The target was a DUF4286 family protein from an Alphaproteobacteria bacterium.

Target sequence: MYVKVVQFTSTSKMQKDMLGAYLQNIWFPQLIELGALSCRYVSLDGTKSMMINMFPDEAIGDSVKVGREEQRNELVQQHKFTVFKGYSEYFLEK

Starting minibinder: MSRRKEEAIRRFIATLMKIMKEYIKELIEALEDDDDDHKSKDDDDDDLELSEDAQEIIDDLKDFFKDYVKQLSILLKFY

Backbone model:
């Protein structure tokens, strides 16, 4: 499985809440339709949050990036974000 | 616009309205707890004259709402 983690630091608590609503209602459903296996949102302390999205492979995981550069540029005005990605090599699930 | 996209947008807006209502409620409750009401005894007074503290909270709400609408617009551009 290919894993993408995005950490966010929003400019305010309200911006964090608005981002969460967008991820929940718009972005995560789109990712699932495009082939994501799961999408998770984690609220952290203060204005920080993250999403953890899992894909079958890197090709599917990176396909959602095409043509999104303007979208990312507008988001960084309201949220700092850092992307981590890689294949899940070792895991156990219950 | 597809039915699925329209439904997603409706859920998004409904969620945002719920968040905004809760935030406004908290601000109003803070205003009510912070302020003893100095009502005039004059019953003919129709003017909305607010204390300096209440006016500051109203100004903060205006700024909050302006930022909220701005952020909603930016987020919707990506859909």
């Amino acid at each position: 499985m290919y894993v993408k983690v995005v950490q966010f630091t929003s400019t305010s608590k309200m911006q964090k809440d608005m981002l969460g609503a967008y991820l929940q209602n718009i972005w995560f459903p789109q990712l699932i339709e495009l082939g994501a296996l799961s999408c998770r949102y984690v609220s952290l302390d203060g204005t920080k949050s993250m999403m953890i999205n899992m894909f079958p492979d890197e090709a599917i995981g990176d396909s959602v990036k095409v043509g999104r550069e303007e979208q990312r540029n507008e988001l960084v005005q309201q949220h700092k974000f850092t992307v981590f990605k890689g294949y899940s090599e070792y895991f156990l699930e219950k | 616009m597809s039915r699925r996209k329209e439904e997603a947008i409706r859920r998004f807006i409904a969620t945002l309205m719920k968040i905004m209502k809760e935030y406004i409620k908290e601000l109003i409750e803070a205003l009510e707890d912070d302020d003893d009401d100095h009502k005039s005894k004059d019953d003919d007074d129709d003017d909305l004259e607010l204390s300096e503290d209440a006016q500051e909270i109203i100004d903060d709400l205006k700024d909050f709402f302006k930022d909220y609408v701005k952020q909603l617009s930016i987020l919707l551009k990506f859909y």

All structures and effects described here were computed from predicted models of the interface, and none was measured.

The first step changed binder Phe78 to Met and Tyr79 to Gln, which in predicted binding was neither a gain nor a loss. Phe78 had rested against target Glu70 and Gln71, and Met kept only the latter. Gln79 gave up the tyrosine's contact with target Gln30, suggesting that these C-terminal rings contributed little.

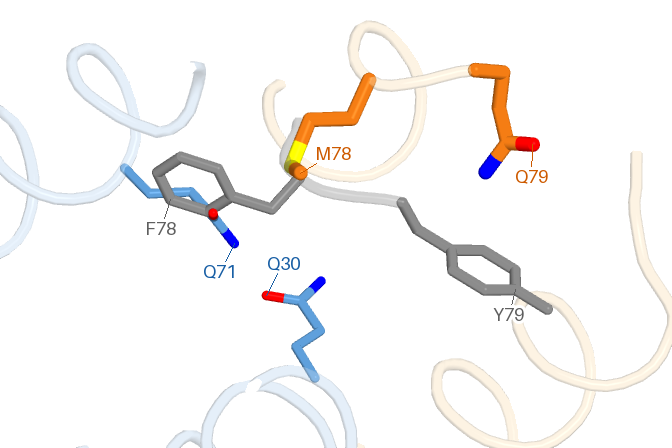
Phe78 to Met and Tyr79 to Gln with target Gln30 and Gln71, showing old side chains in gray, new ones in orange and target residues in blue. Each close-up shows one of several predicted models, with close polar atoms joined by dashes; the text follows the consensus of the predictions, so the two can differ.

With Arg11 to Lys and Phe78 to Pro, the binder was predicted to hold as tightly as the parent, the best design so far. Lys11, in helix 1, still lay against target Asn25 but lost arginine's hydrogen bond to its backbone. Pro78 made no lasting contact, while new ones from binder Asp67 and Ile74 may have compensated.

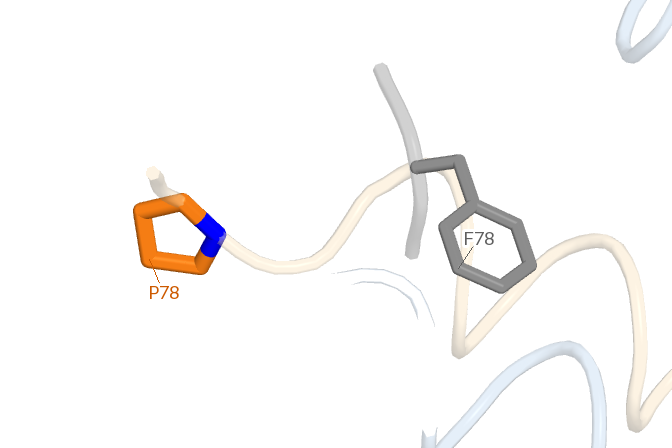
Phe78 to Pro, with no target residue near enough to draw.

On mutating Lys70 to Arg in helix 3, predicted binding stayed put. Arginine formed a salt bridge with target Glu74, where lysine had no regular partner. As in both earlier steps, the hydrogen bond from binder Gln71 to target Gln78 disappeared, possibly offsetting the gain.

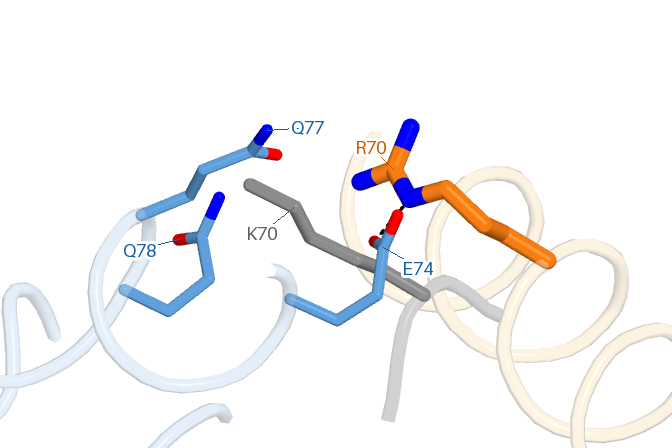
Lys70 to Arg with target Glu74, Gln77 and Gln78.

Phe12 to Thr with Leu75 to Met was a predicted setback. Phe12 had nestled among target Ala21, Tyr22, Asn25 and Ile26, while Leu75 only grazed Tyr22. The variant could not be placed reliably. Small, polar threonine probably covered that largely nonpolar patch poorly, though the methionine may have shared the blame.

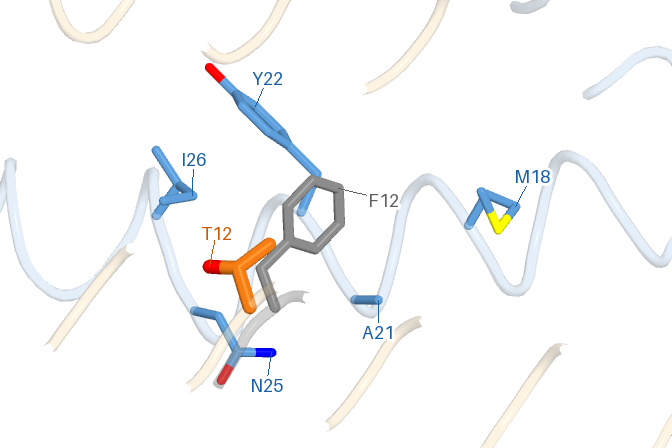
Phe12 to Thr with target Ala21, Tyr22, Asn25 and Ile26.

Ile9 to Ala gave a binder expected to be about as tight as the parent. Ile9 had only brushed target Ile26, so there was probably little to lose, although the variant's placement was uncertain.

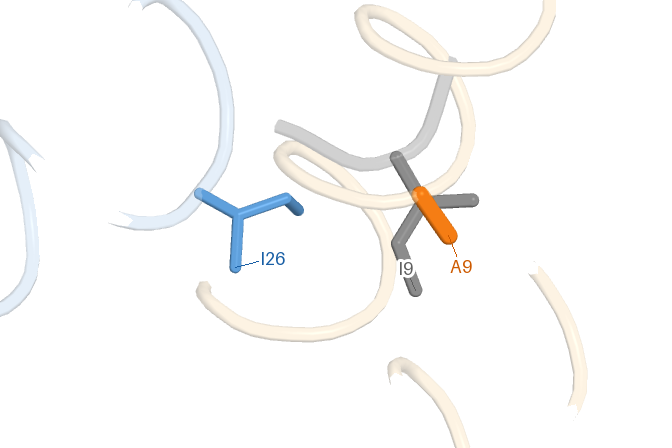
Ile9 to Ala with target Ile26.

For Leu16 to Trp with Asp67 to Leu, predicted binding went down. Leu16 had sat against target Met18, and Asp67 had skimmed target Gln15. Tryptophan may have been too bulky, or leucine unsuited to a polar neighbor, but the paired mutations and an unreliable model left this open.

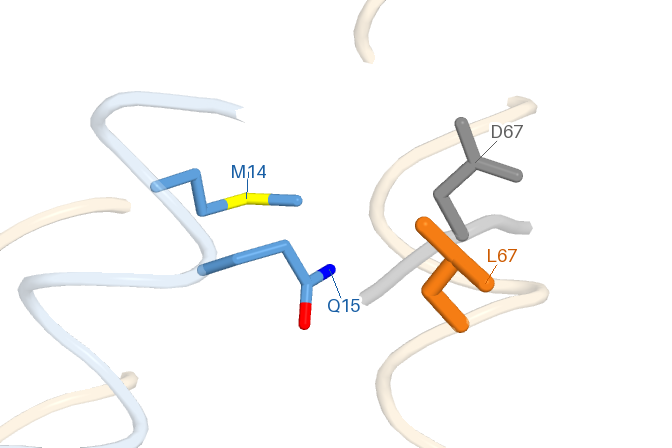
Asp67 to Leu with target Met14 and Gln15.

Lys39 to Thr with Phe78 to Ser was neither better nor worse in predicted binding. Position 39 engaged the target with neither side chain, and Ser78 dropped the ring's contacts with target Glu70 and Gln71. Phe78 again appeared dispensable.

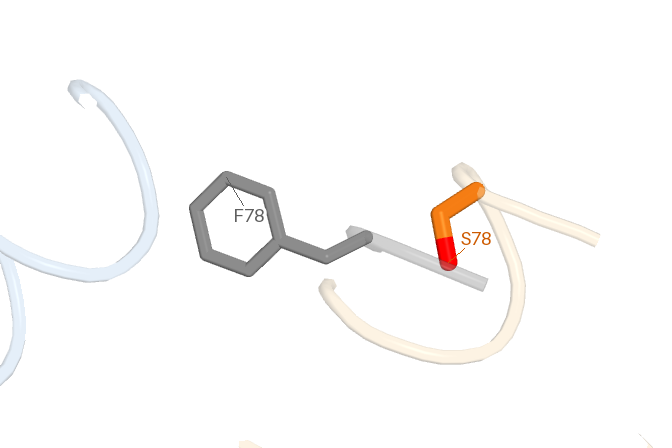
Phe78 to Ser, with no target residue near enough to draw.

Arg4 to Tyr produced a binder modelled as roughly matching the parent. Neutral tyrosine could not reproduce arginine's salt bridge with target Glu33, so that pairing seemed to matter little here, though the new contacts were unresolved.

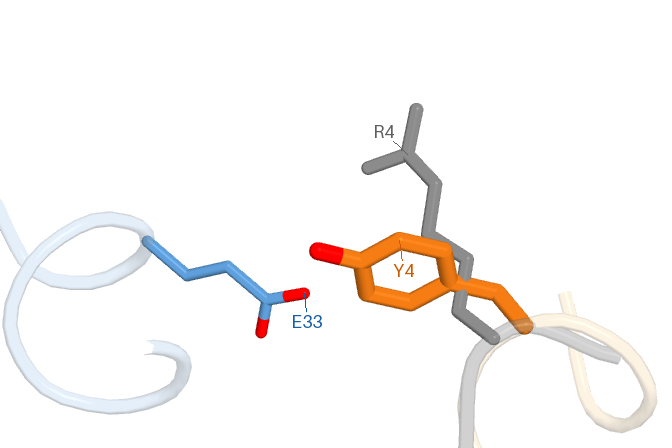
Arg4 to Tyr with target Glu33.

On mutating Ile19 to Val, predicted binding fell. Ile19, in helix 1, had leaned on target Asp17. The variant had no dependable pose, but valine is one carbon smaller and may have fallen short of that surface.

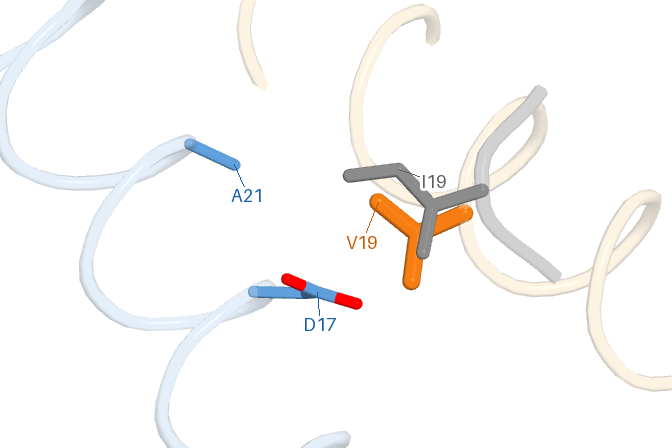
Ile19 to Val with target Asp17 and Ala21.

Arg11 to Lys, now alone, was neither a predicted gain nor a loss. Although this model was uncertain, the result agreed with the second step, suggesting that arginine's hydrogen bond to the backbone of target Asn25 was expendable.

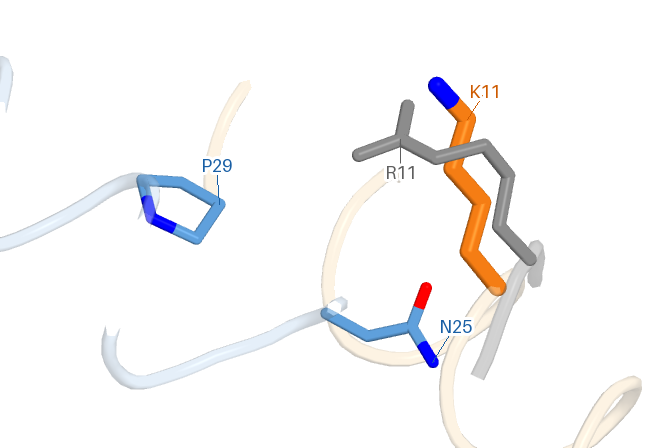
Arg11 to Lys with target Asn25 and Pro29.

With Phe12 to Leu and Tyr68 to Leu, the binder was expected to hold about as well as the parent. Tyr68 had had only glancing contact with target Met18. The new pose was unclear, but leucine may have retained enough nonpolar bulk beside target Tyr22 and Ile26, where threonine offered less.

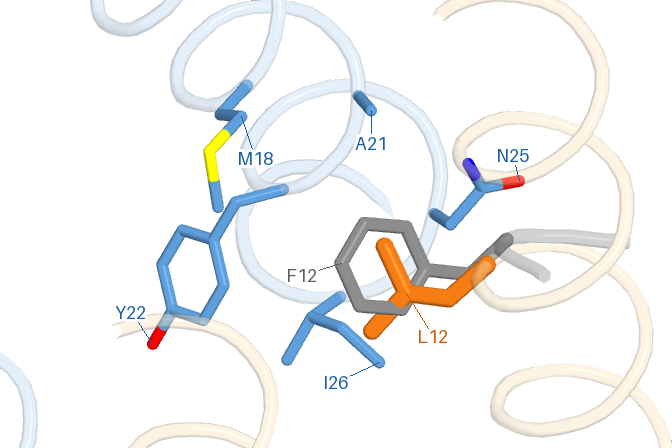
Phe12 to Leu with target Ala21, Tyr22, Asn25 and Ile26.

For Asp67 to His, predicted binding rose, and this variant became the parent. Where aspartate had hardly reached target Gln15, histidine lay against target Met18 and Gln78 and hydrogen-bonded to Glu74 and Gln78. A ring bearing polar nitrogens plausibly suited this mixed surface, as did shedding a negative charge near Glu74. Binder Asp63 also gained a hydrogen bond to target Gln15, while Phe78 lost its contacts.

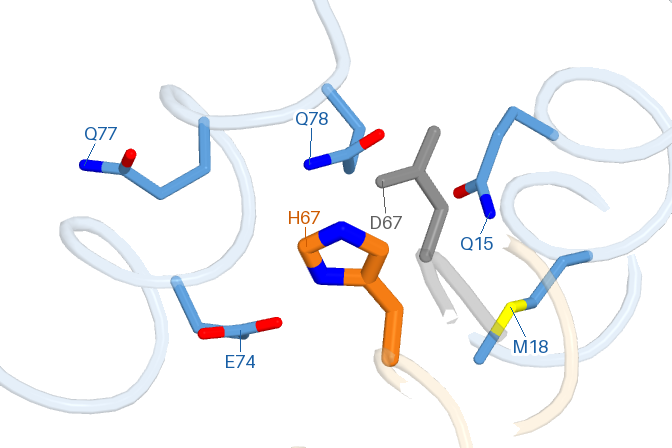
Asp67 to His with target Gln15, Met18, Glu74, Gln77 and Gln78.

Leu61 to Lys with Leu75 to Ile was a large predicted setback. These helix 3 leucines had covered target Met14 and Ile26, respectively, and the variant could not be positioned with confidence. A charge against methionine, or a side chain branching closer to the helix backbone, could each have disturbed the fit.

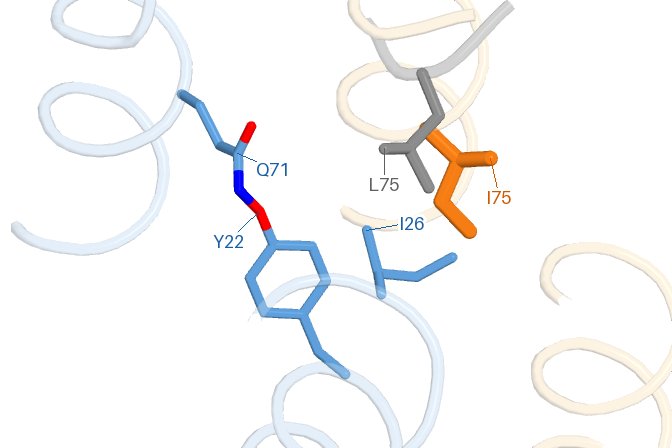
Leu75 to Ile with target Tyr22, Ile26 and Gln71.

Ala8 to Trp with Arg11 to Asn gave a binder predicted to be far tighter than the parent, and both were kept. Ala8 had scarcely reached target Asn25 and Ile26, whereas tryptophan spread across Pro29, Gln30 and Glu33. Asn11 retained the contact with target Asn25, and binder Leu75 gained one with target Gln71. The broad indole ring was the likelier cause, although it was not tested alone.

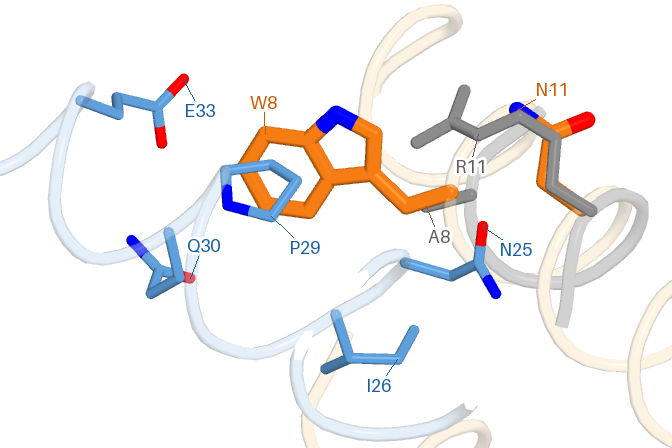
Ala8 to Trp and Arg11 to Asn with target Asn25, Ile26, Pro29, Gln30 and Glu33.

With Lys5 to Glu and Tyr68 to Phe, predicted binding went up, and the pair was carried forward. Glu5 forfeited lysine's salt bridge with target Glu33, while Phe68 grazed target Met18 just as tyrosine had. The contacts did not explain the gain.

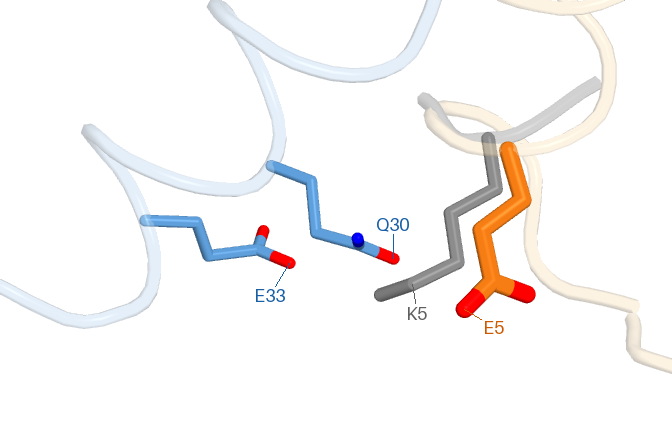
Lys5 to Glu with target Gln30 and Glu33.

His67 to Ser with Gln71 to Leu was a predicted improvement and gave the next parent. Serine surrendered histidine's hydrogen bonds to target Glu74 and Gln78, but stayed against Met18 and bonded to Gln15. Leu71 kept glutamine's contact with target Tyr22 and added Glu74, while binder Asp63 now bonded to target Gln15 through a backbone atom. A small polar residue beside a more hydrophobic one may have fitted better, though their shares could not be separated.

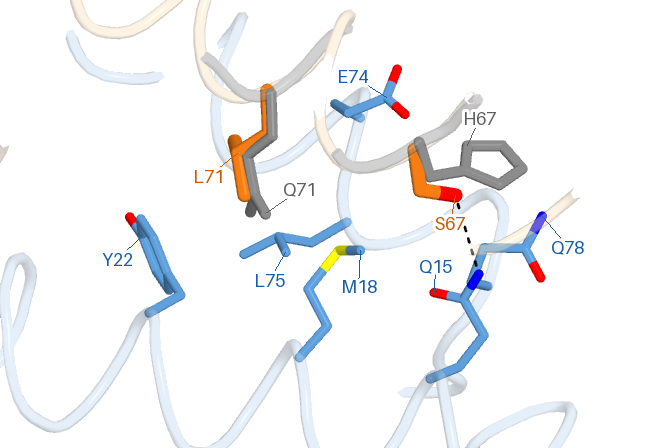
His67 to Ser and Gln71 to Leu with target Gln15, Met18, Tyr22, Glu74 and Gln78.

Arg4 to Lys with Trp8 to Gln yielded a binder predicted to be looser than the parent. Lys4 preserved the salt bridge with target Glu33, but Gln8 touched only Pro29, losing Gln30 and Glu33. The missing ring was the more probable cause.

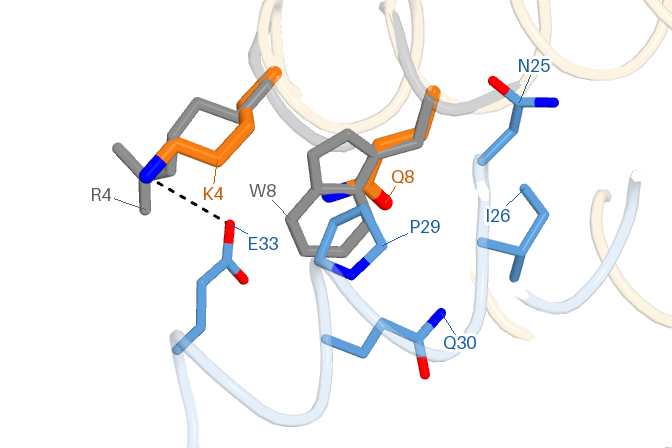
Arg4 to Lys and Trp8 to Gln with target Pro29, Gln30 and Glu33.

The best design therefore carried Lys5 to Glu, Ala8 to Trp, Arg11 to Asn, Asp67 to Ser, Tyr68 to Phe and Gln71 to Leu. It had a confidently modelled interface and was predicted to bind far better than the starting design.

Best design: MSRREEEWIRNFIATLMKIMKEYIKELIEALEDDDDDHKSKDDDDDDLELSEDAQEIIDDLKDFFKSFVKLLSILLKFY

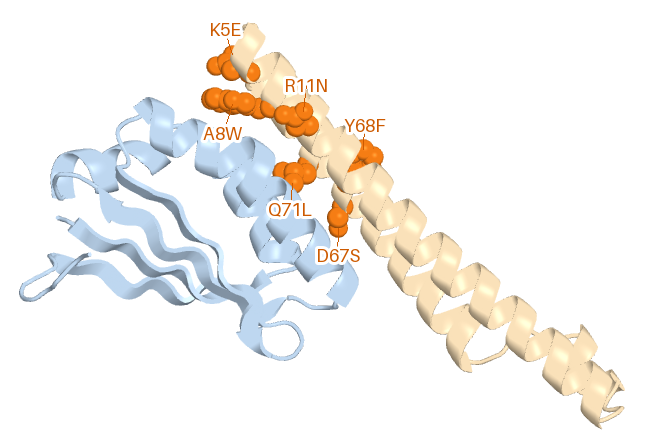
The whole final complex, with the target in pale blue, the binder in pale orange and side chains that differ from the start as orange spheres.

Overall, the predictions favored broad nonpolar coverage from binder helices 1 and 3. In helix 1, that meant a large aromatic at position 8 over target Pro29, Gln30 and Glu33, Phe or possibly Leu at 12 against target Tyr22 and Ile26, Leu16 on target Met18, and Ile19 beside target Asp17. In helix 3, it meant Leu61 and Phe64 on target Met14, and Leu71 and Leu75 against target Tyr22. Position 67 did best with an uncharged hydrogen-bonding side chain, His or, alongside Leu71, Ser. Many of these preferences rested on paired mutations, and Phe64 was never varied.

Binder positions 4, 9, 11 and 78 tolerated change, and salt bridges to target Glu33 or Glu74 brought no clear predicted benefit. The predictions argued against shortening Ile19 and, less directly, against smaller polar residues at 8 or 12, extra bulk at 16, a charge at 61, leucine at 67, and replacing Leu75.